Designing a minibinder against a bacterial GDP-mannose pyrophosphatase

A tryptophan was the landmark of this site on bacterial GDP-mannose pyrophosphatase. It lay on a strand that the binder could pair with, near a highly charged helix and a loop containing proline and glycine. All the structures and binding outcomes here were computed, and none was measured at the bench.

Target sequence: MSQWIRTASAPLGDFRVFTLREDILRSPRTGTEHSYYVIEAPDWVNVIAVTTDEQIVLIRQHRAGTGHATLEIPGGMVDPGETPLEAARRELSEETGFVSDDWTELGRVSPNPAIQSNSCFTFLARDARRAGPQQLDGTEDIAVELHHREALHERITSGEIDHALVVAAAYWWKVS

Starting binder, 80 residues: MPPGRRVRLTPDEERYFEISLRLRRKMRERGANPNDPEAFLAAVRANLSGDELRFVLEMIAYREAYSEEFRRRARELLRQ

Predicted complex (target, then binder):
């Protein structure tokens, strides 16, 4: 027995931006069954956007999970009918007003494979430029901050940026 | 490590993206939810006409990221 087998799966709740399910998995080692709880969420994207004058577009927003403001890069959920690239372009535009014509897919991570089913895709947008105002919805209050391009790694090293997916994005950028 | 892969939308995908972003803005101005595929289709029908409407319905009809039921609805509208 070389793999876990899902022998049952049931939804437990729908919370708008994710659902919760219980899976029953059978161990390949012991043959015994166990309950595991999985958060189903849409795929996510985030964007490292570097402006034509070598700044990086960061955002600051309150995060309910930690109860305080977090310094981050732009990003969000992939909406129904979108590809990750389309979502990345849309989120950059809507959250910051910046656009770019030069995109690179840098990498993909599983945000938390123990309990989440989704992926987060990281993109690099080069030569980003402001093309209009933010287009935020009522659940968003996002401040745009332009920093020198080295700030992403510097603020991660100092601990000012501690968002795991931003750290992962910075890794992809560094190794690209 | 090799650099990441440059990515771009095709010309048709670029056109669809631009139209969609414009529609999402109009939807927000009217209190409609851009993330709801049904509300989005309603906005498509209400705001687009002629070749632009046909183009967008064709893009929806063949986007695998949409459910088959939703794609079928777009195809039905194209036949009208």
């Amino acid at each position: 027995m070389s793999q876990w087998i899902r022998t049952a799966s049931a939804p437990l709740g729908d919370f708008r931006v994710f659902t919760l399910r219980e899976d029953i998995l059978r161990s390949p080692r012991t043959g015994t069954e166990h309950s595991y709880y999985v958060i189903e969420a849409p795929d996510w994207v985030n964007v490292i956007a570097v402006t034509t004058d070598e700044q990086i577009v960061l955002i600051r927003q309150h995060r309910a999970g930690t109860g305080h403001a977090t310094l981050e890069i732009p990003g969000g959920m992939v909406d129904p009918g979108e590809t990750p690239l389309e979502a990345a372009r849309r989120e950059l535009s809507e959250e910051t007003g910046f656009v770019s014509d030069d995109w690179t897919e840098l990498g993909r991570v599983s945000p938390n494979p123990a309990i989440q089913s989704n992926s987060c895709f990281t993109f690099l947008a080069r030569d980003a430029r402001r093309a209009g105002p933010q287009q935020l919805d009522g659940t968003e209050d996002i401040a745009v901050e332009l920093h020198h391009r080295e700030a992403l790694h510097e603020r991660i090293t100092s601990g000012e940026i501690d968002h795991a997916l931003v750290v992962a994005a910075a890794y992809w950028w560094k190794v690209s | 490590m090799p650099p990441g892969r440059r990515v771009r939308l095709t010309p048709d995908e670029e056109r669809y993206f631009e139209i969609s972003l414009r529609l999402r803005r109009k939807m927000r101005e009217r209190g409609a939810n851009p993330n709801d595929p049904e509300a989005f289709l309603a906005a498509v029908r209400a705001n687009l006409s002629g070749d632009e409407l046909r183009f967008v319905l064709e893009m929806i009809a063949y986007r695998e990221a949409y459910s088959e039921e939703f794609r079928r609805r777009a195809r039905e509208l194209l036949r009208q």

That tryptophan was W103, and the starting binder laid a short strand alongside it. The binder's first helix crossed the target helix bearing E86, R89, R90 and E94, while later segments reached the target loop around P80 and G81. Each round made replacements in the running best, initially the starting design, and was compared with it.

Round 1 tried G4K in the binder's strand, where the glycine only grazed the target's T104, E105 and S176. Predicted binding was weaker. The lysine found no lasting partner despite the acidic E105 nearby, and contacts rearranged around the target's G81. Glycine's flexibility may have suited this spot, though the contacts gave no clear explanation.

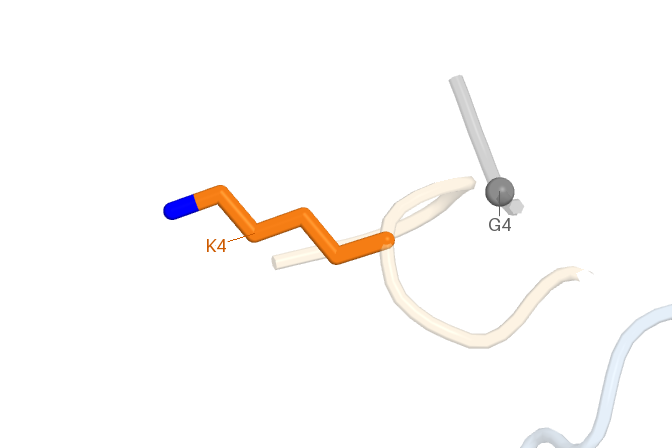
G4K, with the old binder overlaid on the new pose and no target residue near enough to draw; close-ups show the old side chain in gray, the new one in orange and target residues in blue. Each close-up shows one of several predicted models, with close polar atoms joined by dashes; a bond that most other predictions lack is treated as absent in the text.

Round 2 combined R5A and P37K. The binder's R5 made a backbone hydrogen bond and a salt bridge with the target's E105, and P37, in the second helix, rested on the target's P80. The calculation disfavored the pair. A5 kept the backbone bond but could not form the salt bridge, and K37 hardly reached P80. Either loss might have been responsible.

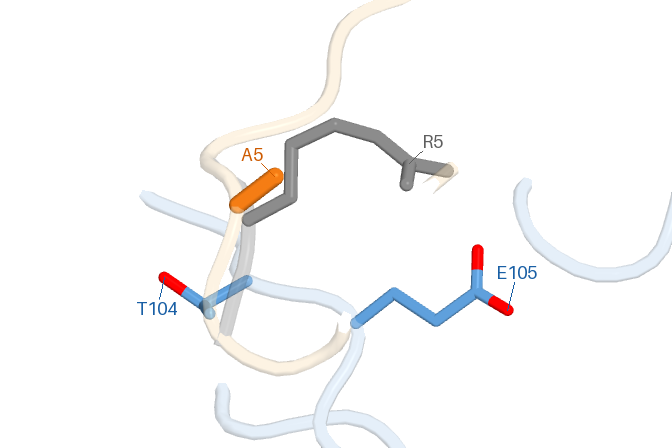
R5A beside the target's T104 and E105.

Round 3 brought V7W and F17Y. Just past the binder's strand, V7 nestled against the target's L85, W103, T104 and F123 and made a backbone hydrogen bond with W103. F17, in the first helix, lay across the target's E86, R89 and R90. This variant was predicted to bind far more weakly, and no reliable pose emerged. Tryptophan could easily overfill a space that suited valine, but this round could not separate the replacements.

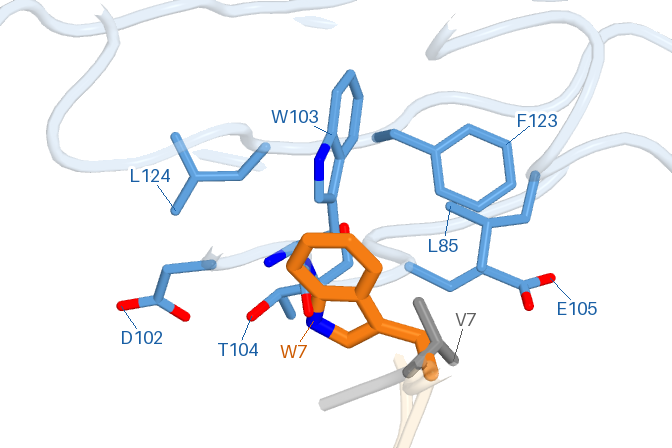
V7W overlaid on the earlier pose, with the target's L85, W103, T104, F123 and their neighbors.

Round 4 tested R6V. This strand arginine formed a salt bridge with the target's D102, while also sitting near the like-charged R126. The predicted effect was strongly negative, and the binder could not be placed with confidence. Valine generally suits strands, so the missing charge pair seemed the likelier cause.

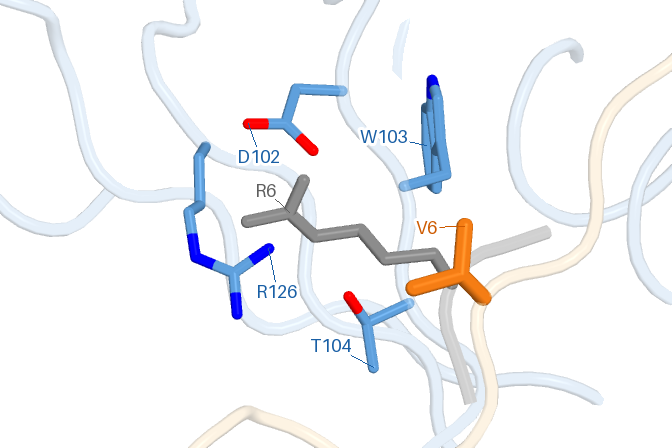
R6V overlaid on the earlier pose, with the target's D102, W103, T104 and R126.

Round 5 made the replacement R24S in the first helix. The arginine bridged to the target's D79 and E94 and leaned on R90 despite their shared charge. Predicted binding was much weaker, with no trustworthy pose. Serine is short, uncharged and less suited to a helix, and it probably could not tie the target's loop and helix to the binder as arginine had.

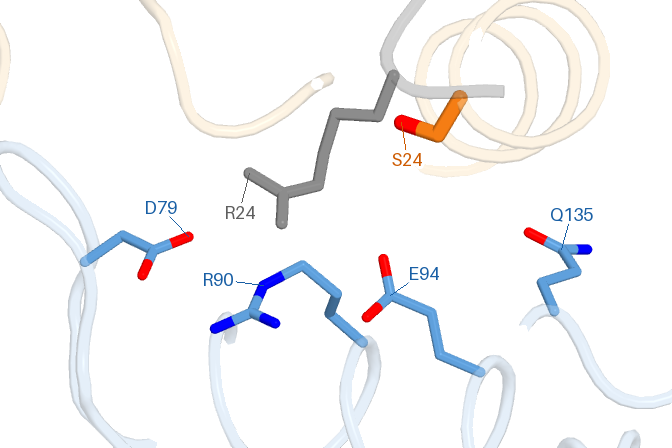
R24S with the target's D79, R90, E94 and Q135.

Round 6 paired L9I with F17V. The binder's L9, in the loop before the first helix, touched the target's L85 and E86, and F17 covered E86, R89 and R90. The pair was heavily disfavored by the calculation and gave no dependable pose. Both new residues were hydrophobic, so shape and size probably mattered: isoleucine branches closer to the backbone than leucine, and valine covers much less surface than a ring. Their separate effects remained unknown.

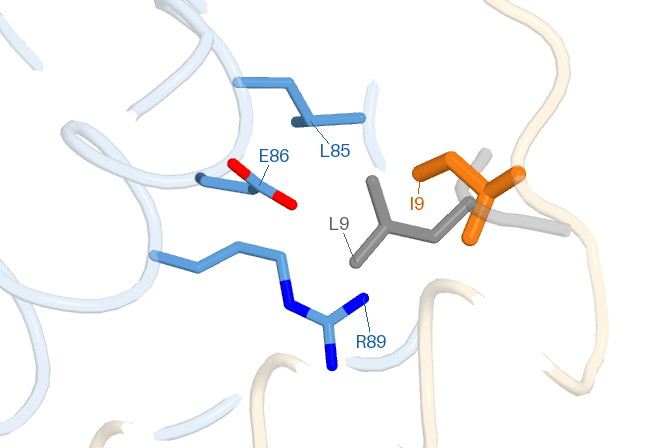
L9I overlaid on the earlier pose, with the target's L85, E86 and R89.

Round 7 tried Y66L in a later binder loop, where the tyrosine lay against the target's P80 and G81. The variant was predicted to bind more tightly and became the running best. Leucine sat against G81 and E82. The binder's Y16 gained packing and a backbone hydrogen bond at G81, and R24 bonded to the backbone of P80, while R63 and A65 lost their contacts with G81. The smaller side chain may have let the target loop settle closer to the first helix.

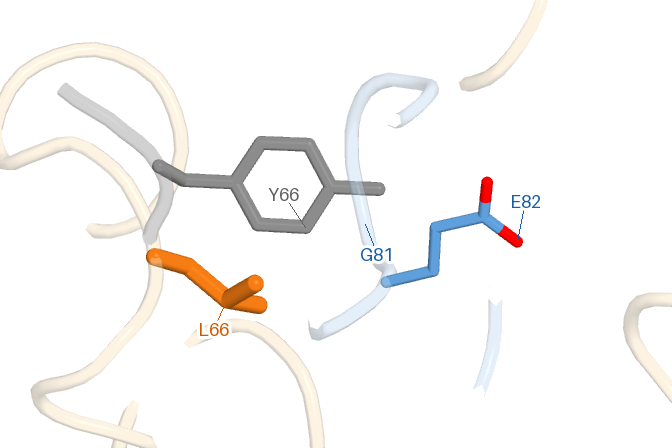
Y66L beside the target's G81 and E82, with the old binder overlaid on the new pose.

Round 8 returned to R6V, now alongside L66. The arginine still paired with the target's D102, close to R126. The replacement was expected to hurt, though less severely than before. This time there was a pose, in which valine merely brushed W103 and T104 and the binder's R5 picked up a salt bridge with E105. Seeing a penalty in both backgrounds suggested that the attraction to D102 outweighed any repulsion from R126.

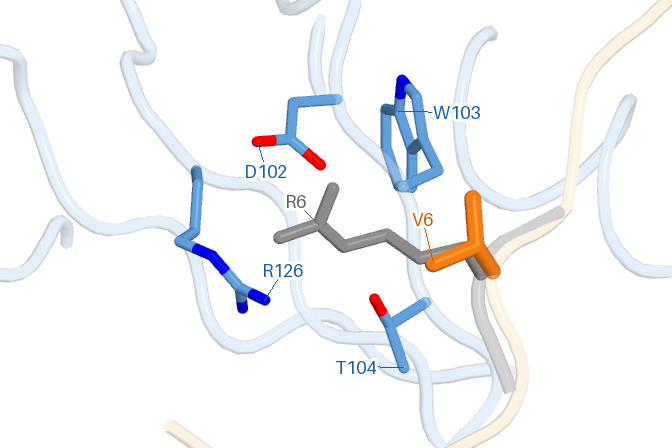
R6V with the target's D102, W103, T104 and R126.

Round 9 examined F17Y alone, at the ring covering the target's E86, R89 and R90. Predicted binding was essentially unchanged, and F17 stayed. Tyrosine kept that packing and added hydrogen bonds to the backbone of R89 and R90, which perhaps only repaid the cost of taking its hydroxyl out of water. This made V7W the likelier problem in round 3, although the background differed.

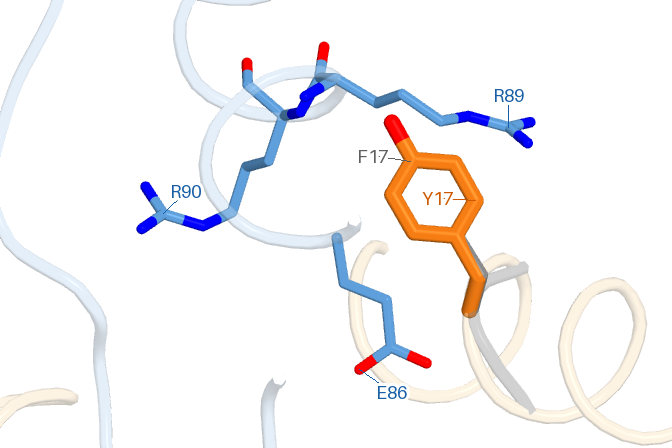
F17Y against the target's E86, R89 and R90.

Round 10 combined N35S and F70I. The binder's loop residue N35 touched the target's M77 and hydrogen bonded to D79, while F70, in the fourth helix, lay on P80 and G81. Predicted binding was much stronger, and both replacements joined L66 in the running best. Serine kept the D79 bond without touching M77, and isoleucine contacted only P80. With contacts lost rather than added, the gain was hard to explain. Smaller side chains may have eased crowding around the target loop, but neither could be credited alone.

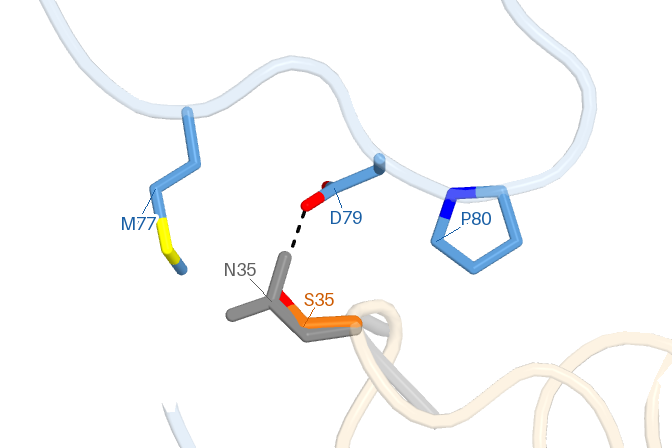
N35S with the target's M77, D79 and P80.

Round 11 tried E14Q and S35W. E14, in the binder's first helix, formed a salt bridge with the target's R89, and S35 hydrogen bonded to D79. The predicted effect was sharply negative, leaving no credible pose. Glutamine removed the charge facing R89, and tryptophan put a bulky ring where a small hydroxyl had fitted. Either or both could have disrupted the interface.

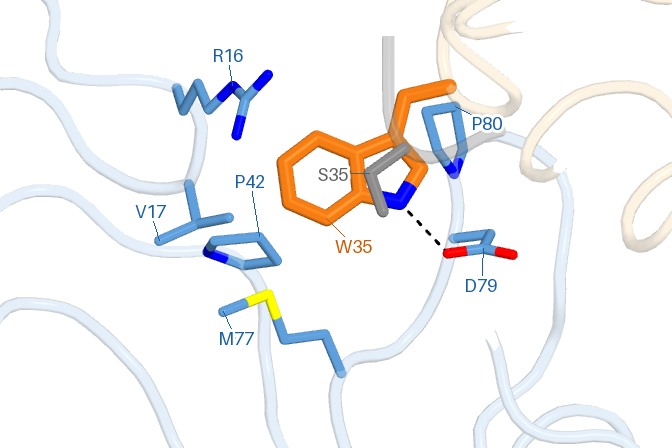
S35W among the target's R16, V17, P42, M77, D79 and P80.

Round 12 tested N33W at a binder loop position that barely reached the target's R16. The calculation showed no real preference, and the replacement was not kept. Tryptophan did settle against that arginine, and the binder's F40 gained contact with G81, but S35 lost its bond to D79. The gains and losses may have cancelled.

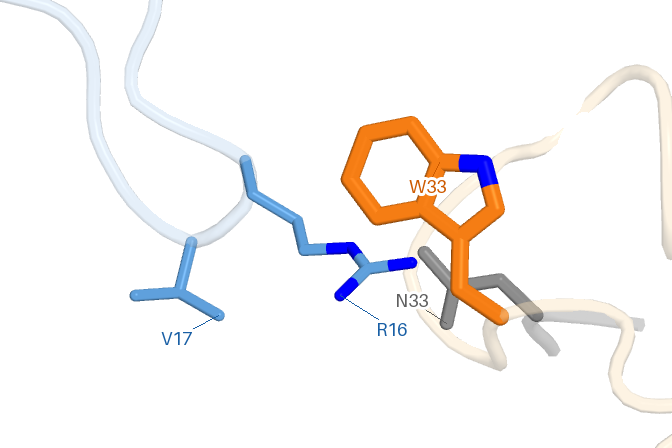
N33W near the target's R16 and V17.

Round 13 joined F17Y to P37A. The binder's F17 still spanned the target's E86, R89 and R90, and P37 rested on P80. Predicted binding stayed about level, so the running best stood. Tyrosine preserved the packing and bonded to the backbone of R90, while alanine still touched P80. A small nonpolar side chain apparently sufficed at position 37.

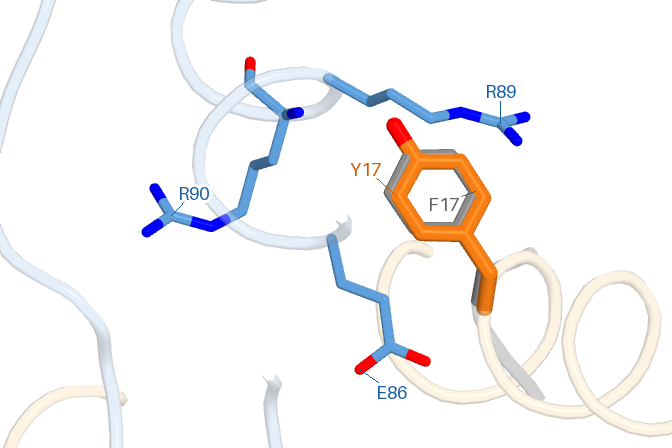
F17Y beside the target's E86, R89 and R90.

Round 14 made the replacements R5Q and Y16R. In the running best, R5 held the target's E105 through its backbone, while Y16, in the first helix, packed against G81 and E86 and hydrogen bonded to the G81 backbone. Together they were expected to hurt badly. Q5 kept the strand pairing, but the new arginine at binder position 16 made no stable contact. The binder's R24 also shifted from P80 and E82 toward R90 and E94. Losing the tyrosine was the more visible damage, although a contribution from R5Q could not be excluded.

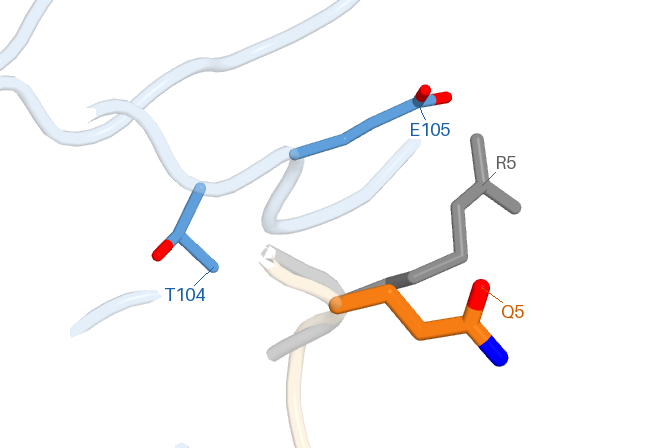
R5Q beside the target's T104 and E105.

Round 15 combined R28L and N33Q. R28, in the binder's first helix, formed salt bridges with the target's D79 and E94 near the like-charged R90, and N33 grazed the target's R16. The predicted effect was about neutral, and neither was retained. Both new side chains lacked steady target contacts, but the binder's R24 moved to pair with E94. That substitution of partners, along with relief from R90, may have made R28 dispensable.

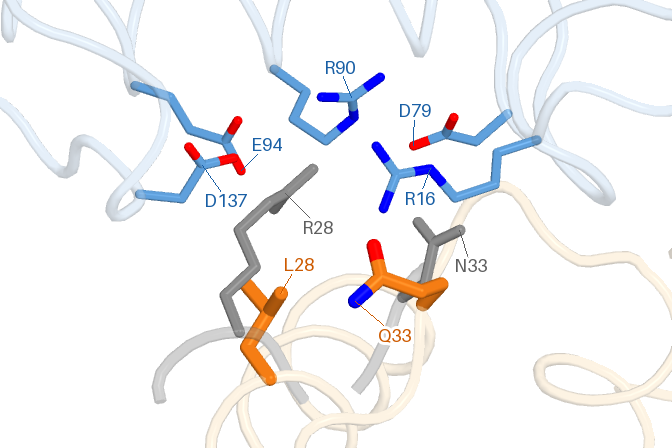
R28L and N33Q with the target's R16, D79, R90, E94 and D137.

Round 16 tried F40L in the second helix, where the phenylalanine only skimmed the target's P80 and G81. The variant was predicted to bind about as tightly as the running best and was not adopted. Leucine packed against P80, and the binder's R63 bonded to the G81 backbone, while R24 traded P80 and E82 for R90 and E94. This looked like an exchange of comparable contacts.

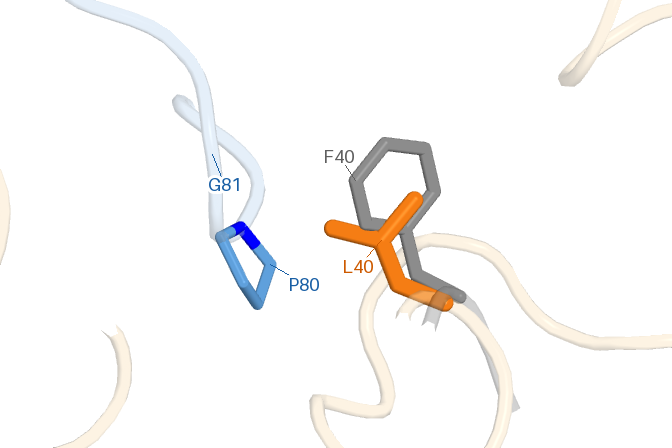
F40L next to the target's P80 and G81.

The best design overall came from round 10 and carried N35S, Y66L and F70I. It had a confidently modelled interface and was predicted to bind far more tightly than the starting design.

Final binder: MPPGRRVRLTPDEERYFEISLRLRRKMRERGANPSDPEAFLAAVRANLSGDELRFVLEMIAYREALSEEIRRRARELLRQ

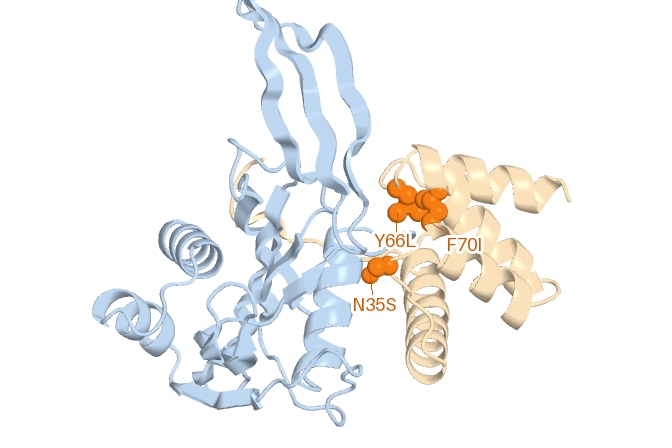
The whole final complex, with the target in pale blue, the binder in pale orange and side chains that differ from the start as orange spheres.

Along the target's W103 to E105 strand, the predictions favored backbone pairing, with binder G4 retained, R6 facing D102 and a compact V7 against L85, W103 and F123. Along the target helix, they favored keeping L9, an acidic E14 opposite R89, and phenylalanine or tyrosine at position 17. The support for positions 7, 9 and 14, and for needing a ring at 17, came from paired replacements and was less certain.

Around the target's D79 to E82 loop, the predictions favored a long, positive R24, Y16 against G81, and smaller side chains in the form of L66 and the S35 and I70 pair. Binder positions 28, 33, 37 and 40 tolerated some change. The calculations argued against removing the arginine at 6 or 24, and probably against bulky rings at 7 or 35 or giving up Y16. Extra contacts alone were not enough to strengthen predicted binding.